# A nanobody against the ribonuclease VapC

The target is VapC from Nitrospirillum amazonense: MLTARRLYVDANIIIYFFKAGGVLQQKAIEAFSYAQANRIPLITSELTVAECLFGPHKAGNQALVEGYRQLFHELGIFQLVPIKLQTIEAAARLGAHHQIKLMDALHVATAIEAGCDSLLTNDLKIRAGVDVQIIQFSGL

The starting nanobody is: QVQLQESGGGLVQPGGSLRLSCAASGDISSIFLMGWYRQSPGKQRELVATINFAGITDHVYSVKGRFTISRENAKNAWYLQMNSLKPEDTGVYYCHALDKGMRESWGQGTQVTVSS

Computed backbone of the complex, before any changes:
């Protein structure tokens, strides 16, 4: 059960939802359907768009590229938050303080900027102190 | 809003084949993910296969290579071709649709029985 008011979703969970199949896809569908039923906004960032598109572009998979573009630009399932310079600077401070990878810190800083109380991830190493609750996808 | 009706279930011997069909009607323009689930006796309903609006398919490991999901947009229909059926595939099969608002629609289910 998700106990979130505003939920930031990282790229891996969106990838599971879109194409992973099996248990991972089923769990992602259940999580997002629960959020909708309980009026929990699903938030992500422009950074997440890049993460979802990178693999398909490397593979030359234009159908998947167009699918992700429609998911983010046309379907309205996720609210996209832009990445501002002040958020990037906050990420550098946060990442150094919590001893986490800069990319993870960017996601956490963006979640904080967007007013998210929770961040849904499959990354066991991500940490945010008390500013954002980390919800592990594997524990759902 | 969206109504789903399955067909094509039945009794078949191990190694046999069945083709399940799901016909969609109602407010179908917002559907972006289609799937098939199954529920074996005494177990939870589990995802079997999906096809999204971009035509990308996925199948659970236990059916990969044996089952194939497909869609026919002109008929607003999805199919599950089930080959090399095993007794473990026995259960009620449900078609499933997910719309842009993350609202789920389910069919009533069709029985598939694989038995000698």
């Amino acid at each position: 059960m998700l106990t979130a008011r505003r939920l930031y979703v990282d790229a891996n969970i969106i990838i599971y939802f879109f194409k992973a199949g099996g248990v991972l896809q089923q769990k992602a569908i259940e999580a997002f359907s629960y959020a909708q039923a309980n009026r929990i906004p699903l938030i992500t960032s422009e950074l997440t768009v890049a993460e979802c598109l990178f693999g398909p572009h490397k593979a030359g998979n234009q159908a998947l590229v167009e699918g992700y573009r429609q998911l983010f630009h046309e379907l309205g399932i996720f609210q996209l938050v832009p990445i501002k310079l002040q958020t990037i600077e906050a990420a550098a401070r946060l990442g150094a303080h919590h001893q986490i990878k800069l990319m993870d810190a960017l996601h956490v800083a963006t979640a904080i900027e967007a007013g998210c109380d929770s961040l849904l991830t499959n990354d066991l190493k991500i940490r945010a102190g008390v500013d954002v609750q980390i919800i592990q996808f594997s524990g759902l | 809003q969206v109504q789903l009706q399955e067909s094509g279930g039945g009794l078949v011997q191990p190694g046999g084949s069945l083709r399940l069909s799901c016909a969609a009607s109602g407010d179908i323009s917002s559907i972006f993910l289609m799937g098939w689930y199954r529920q074996s006796p005494g177990k939870q309903r589990e995802l079997v296969a999906t096809i999204n609006f971009a035509g990308i398919t996925d199948h659970v490991y236990s059916v990969k290579g044996r089952f194939t999901i497909s869609r026919e947009n002109a008929k607003n229909a999805w199919y599950l071709q089930m080959n090399s059926l095993k007794p473990e595939d026995t259960g009620v099969y449900y078609c499933h649709a997910l719309d842009k608002g993350m609202r789920e629609s389910w069919g009533q289910g069709t029985q598939v029985t694989v038995s000698s």

The site is largely helical. Target Phe17, Phe18, Ile29, Leu75 and Ile77 offer a hydrophobic surface to the binder's three CDR loops, while target Gln25 and Gln26 meet CDR2 and the framework. Numbering is sequential along each chain and follows no antibody scheme.

All structures here, and all gains, losses and ties in binding, are computed rather than measured. Each round mutates the current lead, the best design so far.

## CDR3 and its neighbors along the target helices

Round 1 introduces Glu104Gln in CDR3, which is predicted to be beneficial for binding. Glutamate only grazes target Ile29 and Ser33, whereas glutamine rests against Ser33 and hydrogen-bonds to it. A neutral amide costs less to desolvate than a carboxylate, which may allow the closer approach. Gln104 is carried forward.

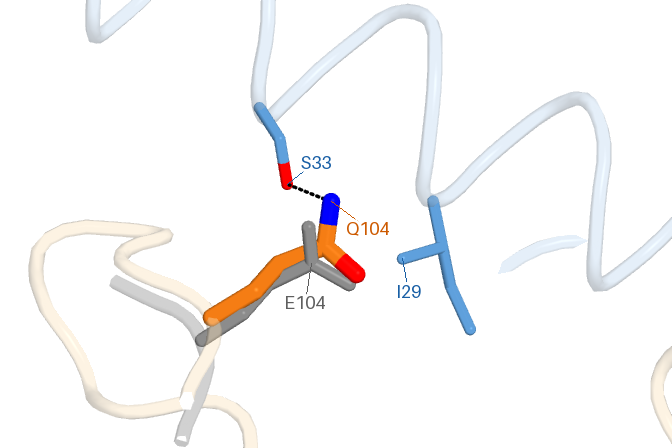
Glu104Gln beside target Ile29 and Ser33, with the old side chain gray, the new one orange and target residues blue. In every panel, a dashed line is a polar contact in that particular model; only those that persist from model to model count as bonds in the text.

Round 2 combines Thr50Ala, Leu98Ile and Gly101Arg, and is expected to bind more loosely than the current lead. In CDR2, alanine gives up threonine's hydrogen bond and packing with target Gln25. In CDR3, Ile98 keeps target Ile29 but loses Phe17, and position 101 stays peripheral. Either loss could matter, and the set is discarded.

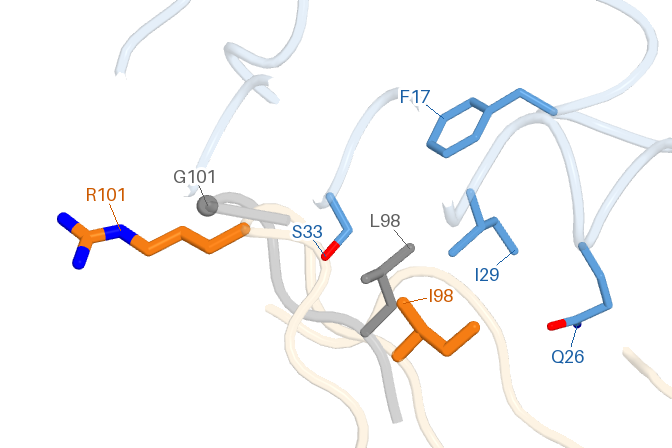
Leu98Ile and Gly101Arg, with target Phe17, Gln26, Ile29 and Ser33.

Under Phe32Trp, Asn52His and His96Met in round 3, predicted binding is preserved. Trp32 in CDR1 trades target Leu71 and Ile77 for Phe18. His52 still lies against target Phe18 but lacks asparagine's hydrogen bond to its backbone, and Met96 loses a marginal contact with target Ile29. Gains and losses may cancel, and the lead stands.

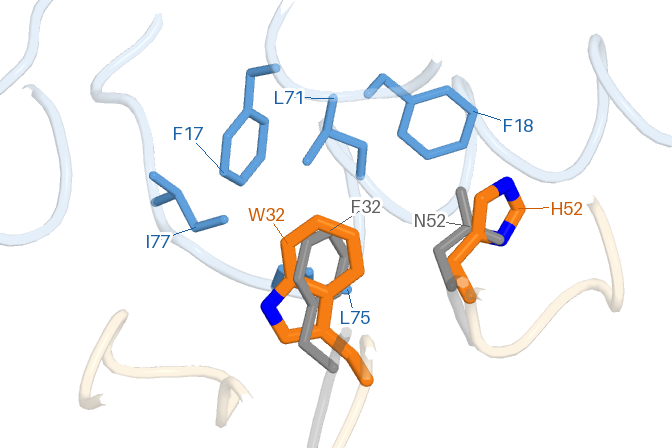
Binder mutations Phe32Trp and Asn52His, with target Phe17, Phe18, Leu71, Leu75 and Ile77.

## Around target Gln25 and Gln36

After Thr50Asn in round 4, modelled binding deteriorates. Asparagine still hydrogen-bonds to target Gln25 but no longer packs against it, and the binder's framework Leu47 loses its hold on target Gln25 and Gln26. The hydrogen bond alone appears insufficient, and Thr50 stays.

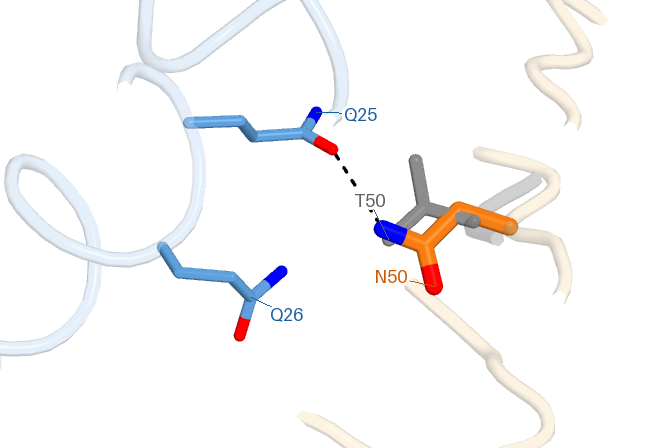
Thr50Asn beside target Gln25 and Gln26.

With Gly101Arg alone in round 5, the modelled complex seems just as tightly bound. Arginine, like glycine, only brushes target Gln36, and it is not adopted. This suggests that the setback in round 2 comes from Thr50Ala, Leu98Ile or both.

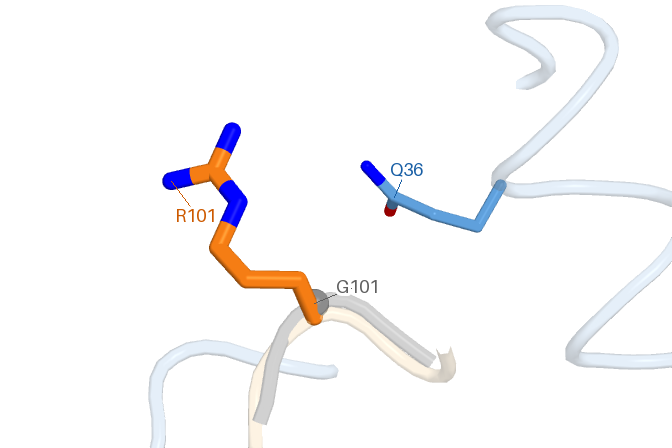
Gly101Arg near target Gln36.

Once Gly101Thr is introduced in round 6, the nanobody is predicted to bind neither more tightly nor more weakly. Threonine also scarcely reaches target Gln36, so this position probably tolerates different side chains because it lies at the rim. The lead is unchanged.

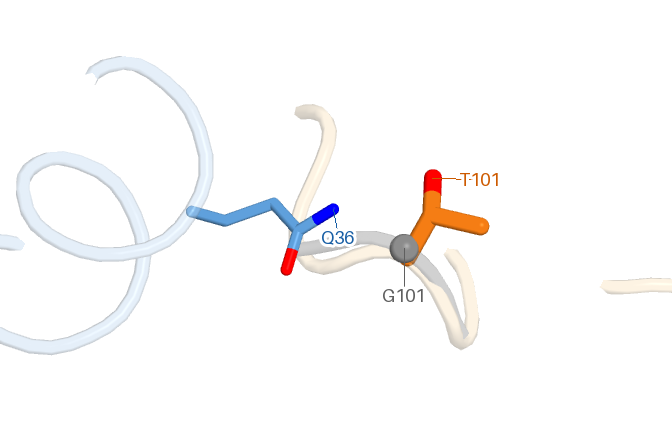
Gly101Thr near target Gln36.

In round 7, Thr50Gln is detrimental to computed binding. The longer amide keeps the hydrogen bond to target Gln25 but loses the packing, while binder Leu47 loses its contact with that residue and its backbone hydrogen bond to target Gln26. New contacts, including a hydrogen bond from binder Tyr37 to target Gln26, apparently do not compensate.

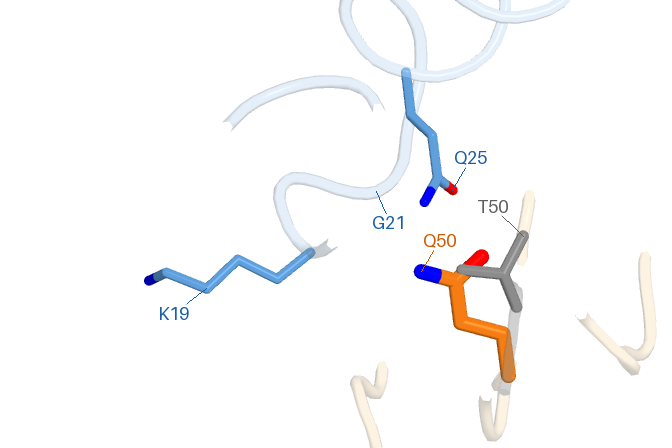
Thr50Gln with target Lys19, Gly21 and Gln25.

Round 8 tries Thr50Tyr, and the prediction is a looser binder than the current lead. The ring lies against target Lys19, Gly21 and Gln25, but its hydrogen bond goes to the Lys19 backbone instead of Gln25. Threonine stays. It is the only residue tried here that both packs against target Gln25 and hydrogen-bonds to it, which plausibly explains its advantage.

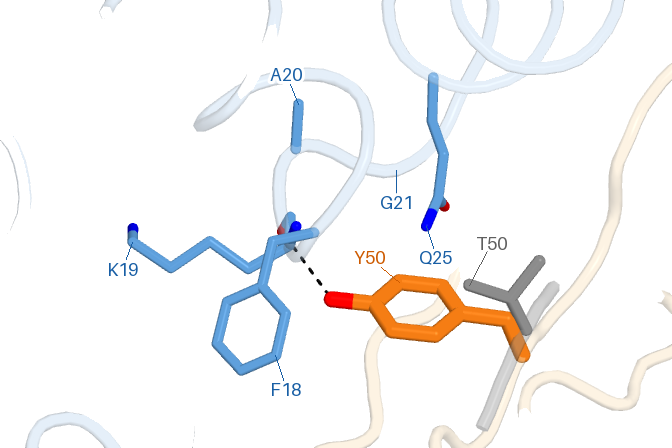
Thr50Tyr with target Phe18, Lys19, Ala20, Gly21 and Gln25.

## The hydrophobic face

Under Leu33Asp in round 9, predicted binding is impaired. This CDR1 leucine covers target Ile29, whereas aspartate only skims target Gln25. Removing a nonpolar contact and placing a charge near a hydrophobic surface are both likely costs, and Leu33 is retained.

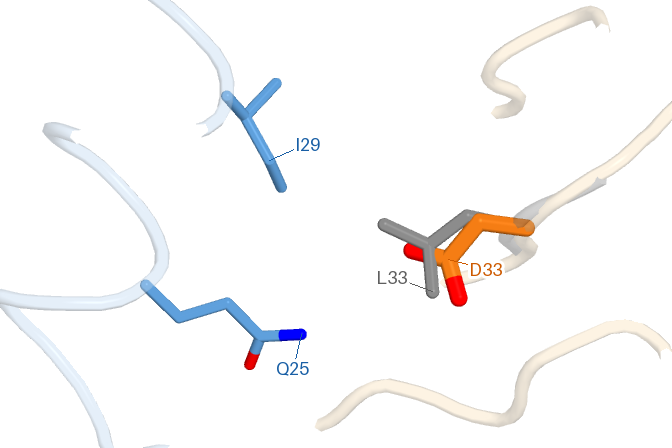
Leu33Asp beside target Gln25 and Ile29.

After Phe53Asn, Ile56Val and the reversion Gln104Glu in round 10, computed binding remains comparable. Asn53 gives up packing with target Phe18, Gln70 and Leu75, Val56 exchanges target Phe18 for Ala63, and Glu104 loses the hydrogen bond to target Ser33. The backbone of binder Thr57 gains one to target Lys19, but the contacts do not fully explain why so many losses are tolerated. The lead keeps Gln104 and takes neither CDR2 mutation.

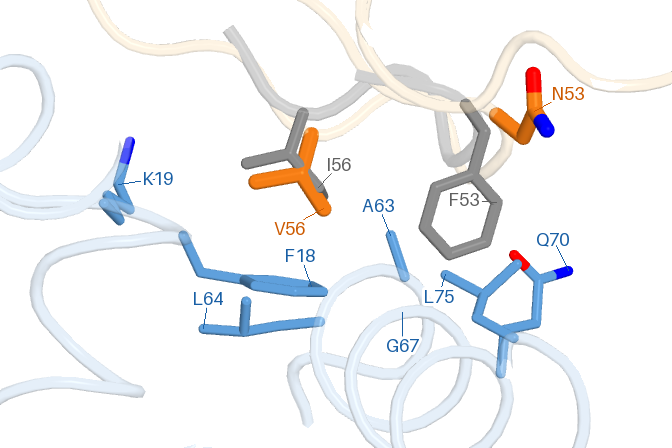
Ile56Val and Phe53Asn, with target Phe18, Lys19, Ala63, Leu64, Gln70 and Leu75.

With Met102Leu in round 11, the complex seems just as tightly bound in the prediction. Leucine meets the same target residues, Phe17, Phe32, Gln36 and Ile77, and its backbone still hydrogen-bonds to target Ser33. Either hydrophobic side chain appears to fill this pocket, and methionine remains.

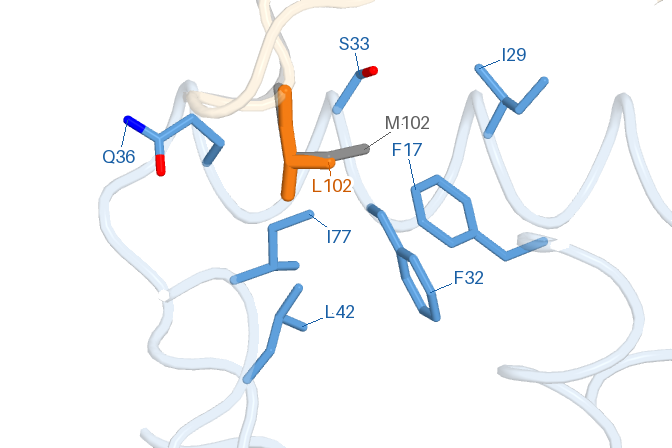
Met102Leu among target Phe17, Phe32, Ser33, Gln36 and Ile77.

Once Phe53Tyr, Leu98Phe and Met102Ser enter in round 12, the nanobody becomes a weaker predicted binder. Tyr53 adds hydrogen bonds to the backbone of target Gly67 and Leu71, and Phe98 reaches target Phe32. Ser102, however, loses target Phe17, Phe32 and Ile77. Vacating that pocket may outweigh the additions, although serine is not tested alone. None of the three is kept.

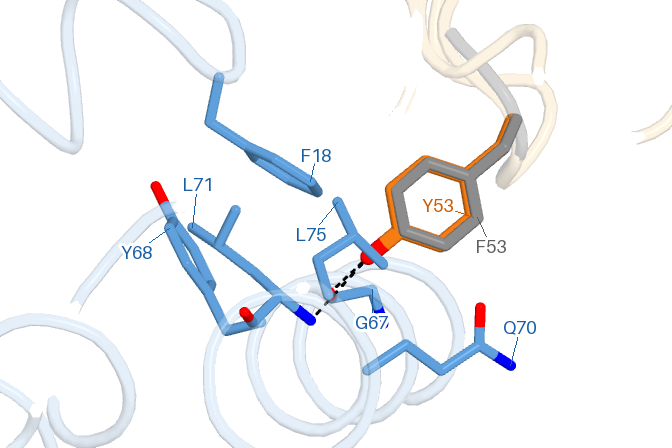
Phe53Tyr with target Phe18, Gly67, Gln70, Leu71 and Leu75.

## CDR2 and the rim of the site

Round 13 makes Asn52Leu, which is computed to be beneficial for binding. Leucine forfeits the hydrogen bond to the backbone of target Phe18 but still packs against that residue. The pose shifts: binder Phe32 gains target Phe18 and loses Ile77, while binder Phe53 leaves target Gln70 and Leu75. A nonpolar neighbor may suit the aromatic target residue better, though this cannot be separated from the shift. Leu52 joins the lead.

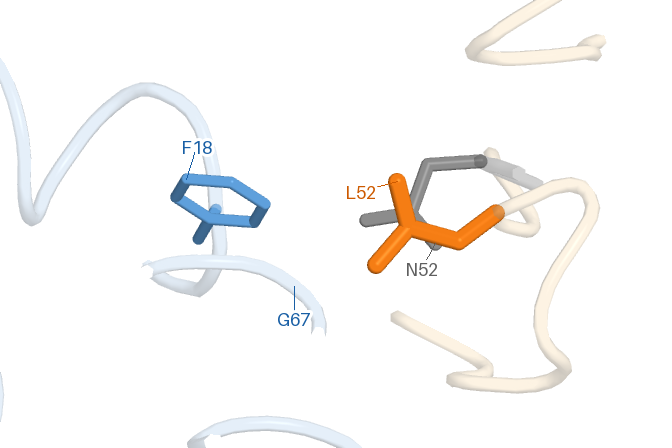
Asn52Leu beside target Phe18 and Gly67.

Round 14 places Gly101Arg on this new background, and binding is expected to be on par with the current lead. Even in the shifted pose, arginine hardly meets target Gln36, and it is not taken up.

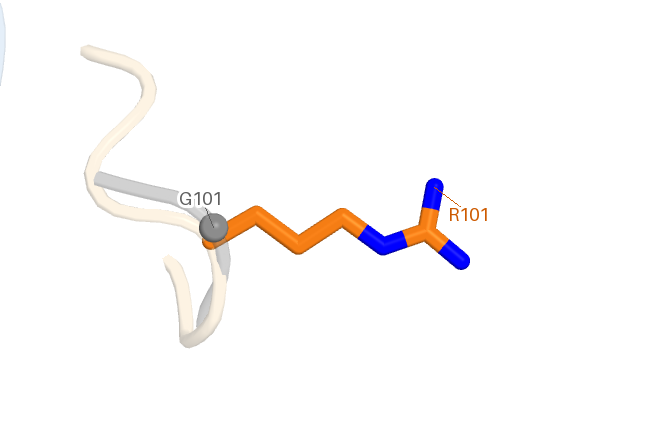
Gly101Arg, with no target residue close enough to be drawn.

Under Ala54Val in round 15, modelled binding is preserved. Alanine only grazes target Gln70, while the larger valine settles against target Ala63, Glu66 and Gly67. The added contacts bring no evident benefit, for reasons the structure leaves unclear, and the lead stands.

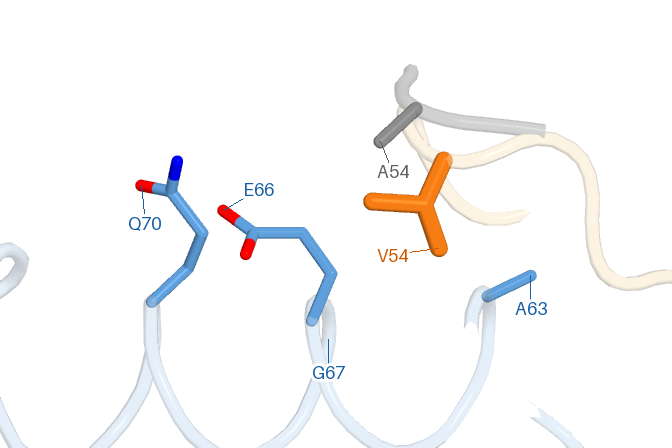
Ala54Val with target Ala63, Glu66, Gly67 and Gln70.

After Ala54Val, Asp58Asn and Gly101Arg in round 16, predicted binding improves. Asp58 has no stable target contact in the current lead, but Asn58 hydrogen-bonds to the backbone of target Phe18 and packs against target Lys19, Gly21 and Gln25. Unlike a carboxylate, its amide can donate to a backbone carbonyl. Val54 and Arg101 behave as before, and binder Leu33 gains target Phe17. Since Ala54Val and Gly101Arg are each neutral alone, Asp58Asn is the likeliest contributor, but a joint effect remains possible. All three are kept.

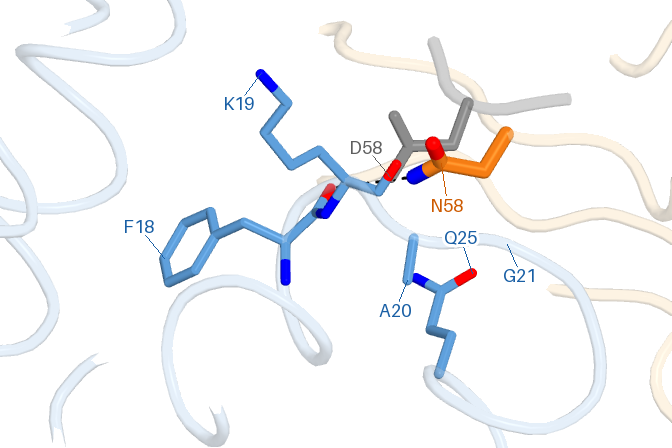
Asp58Asn with target Phe18, Lys19, Ala20, Gly21 and Gln25.

## The interface as a whole

The best design comes from round 16 and carries Asn52Leu, Ala54Val, Asp58Asn, Gly101Arg and Glu104Gln. It is predicted to bind far better than the starting nanobody, and its interface is modelled with confidence.

Its sequence is: QVQLQESGGGLVQPGGSLRLSCAASGDISSIFLMGWYRQSPGKQRELVATILFVGITNHVYSVKGRFTISRENAKNAWYLQMNSLKPEDTGVYYCHALDKRMRQSWGQGTQVTVSS

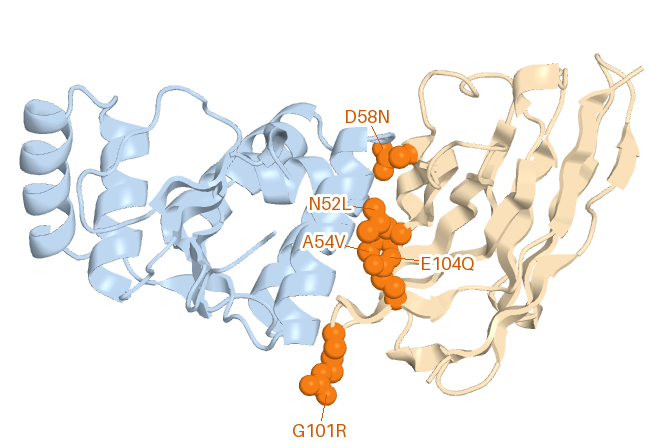
The final complex, with the target pale blue, the binder pale orange and side chains that differ from the start as orange spheres.

The predictions favor a binder that covers target Phe17, Phe18, Ile29, Leu75 and Ile77 with hydrophobic side chains, here binder Phe32, Leu33, Leu52, Leu98 and either methionine or leucine at 102. Around this core they favor neutral polar residues: Thr50 against target Gln25, Gln104 against target Ser33, and probably Asn58 at the backbone of target Phe18. The binder's framework Tyr37, Arg45 and Leu47 hold target Gln26.

Binder position 101 accepts glycine, threonine or arginine, and 54 accepts alanine or valine. The predictions argue against replacing Thr50, putting aspartate at 33 and, less certainly, placing a small polar residue at 102. Extra contacts elsewhere do not reliably make up for lost packing at these positions.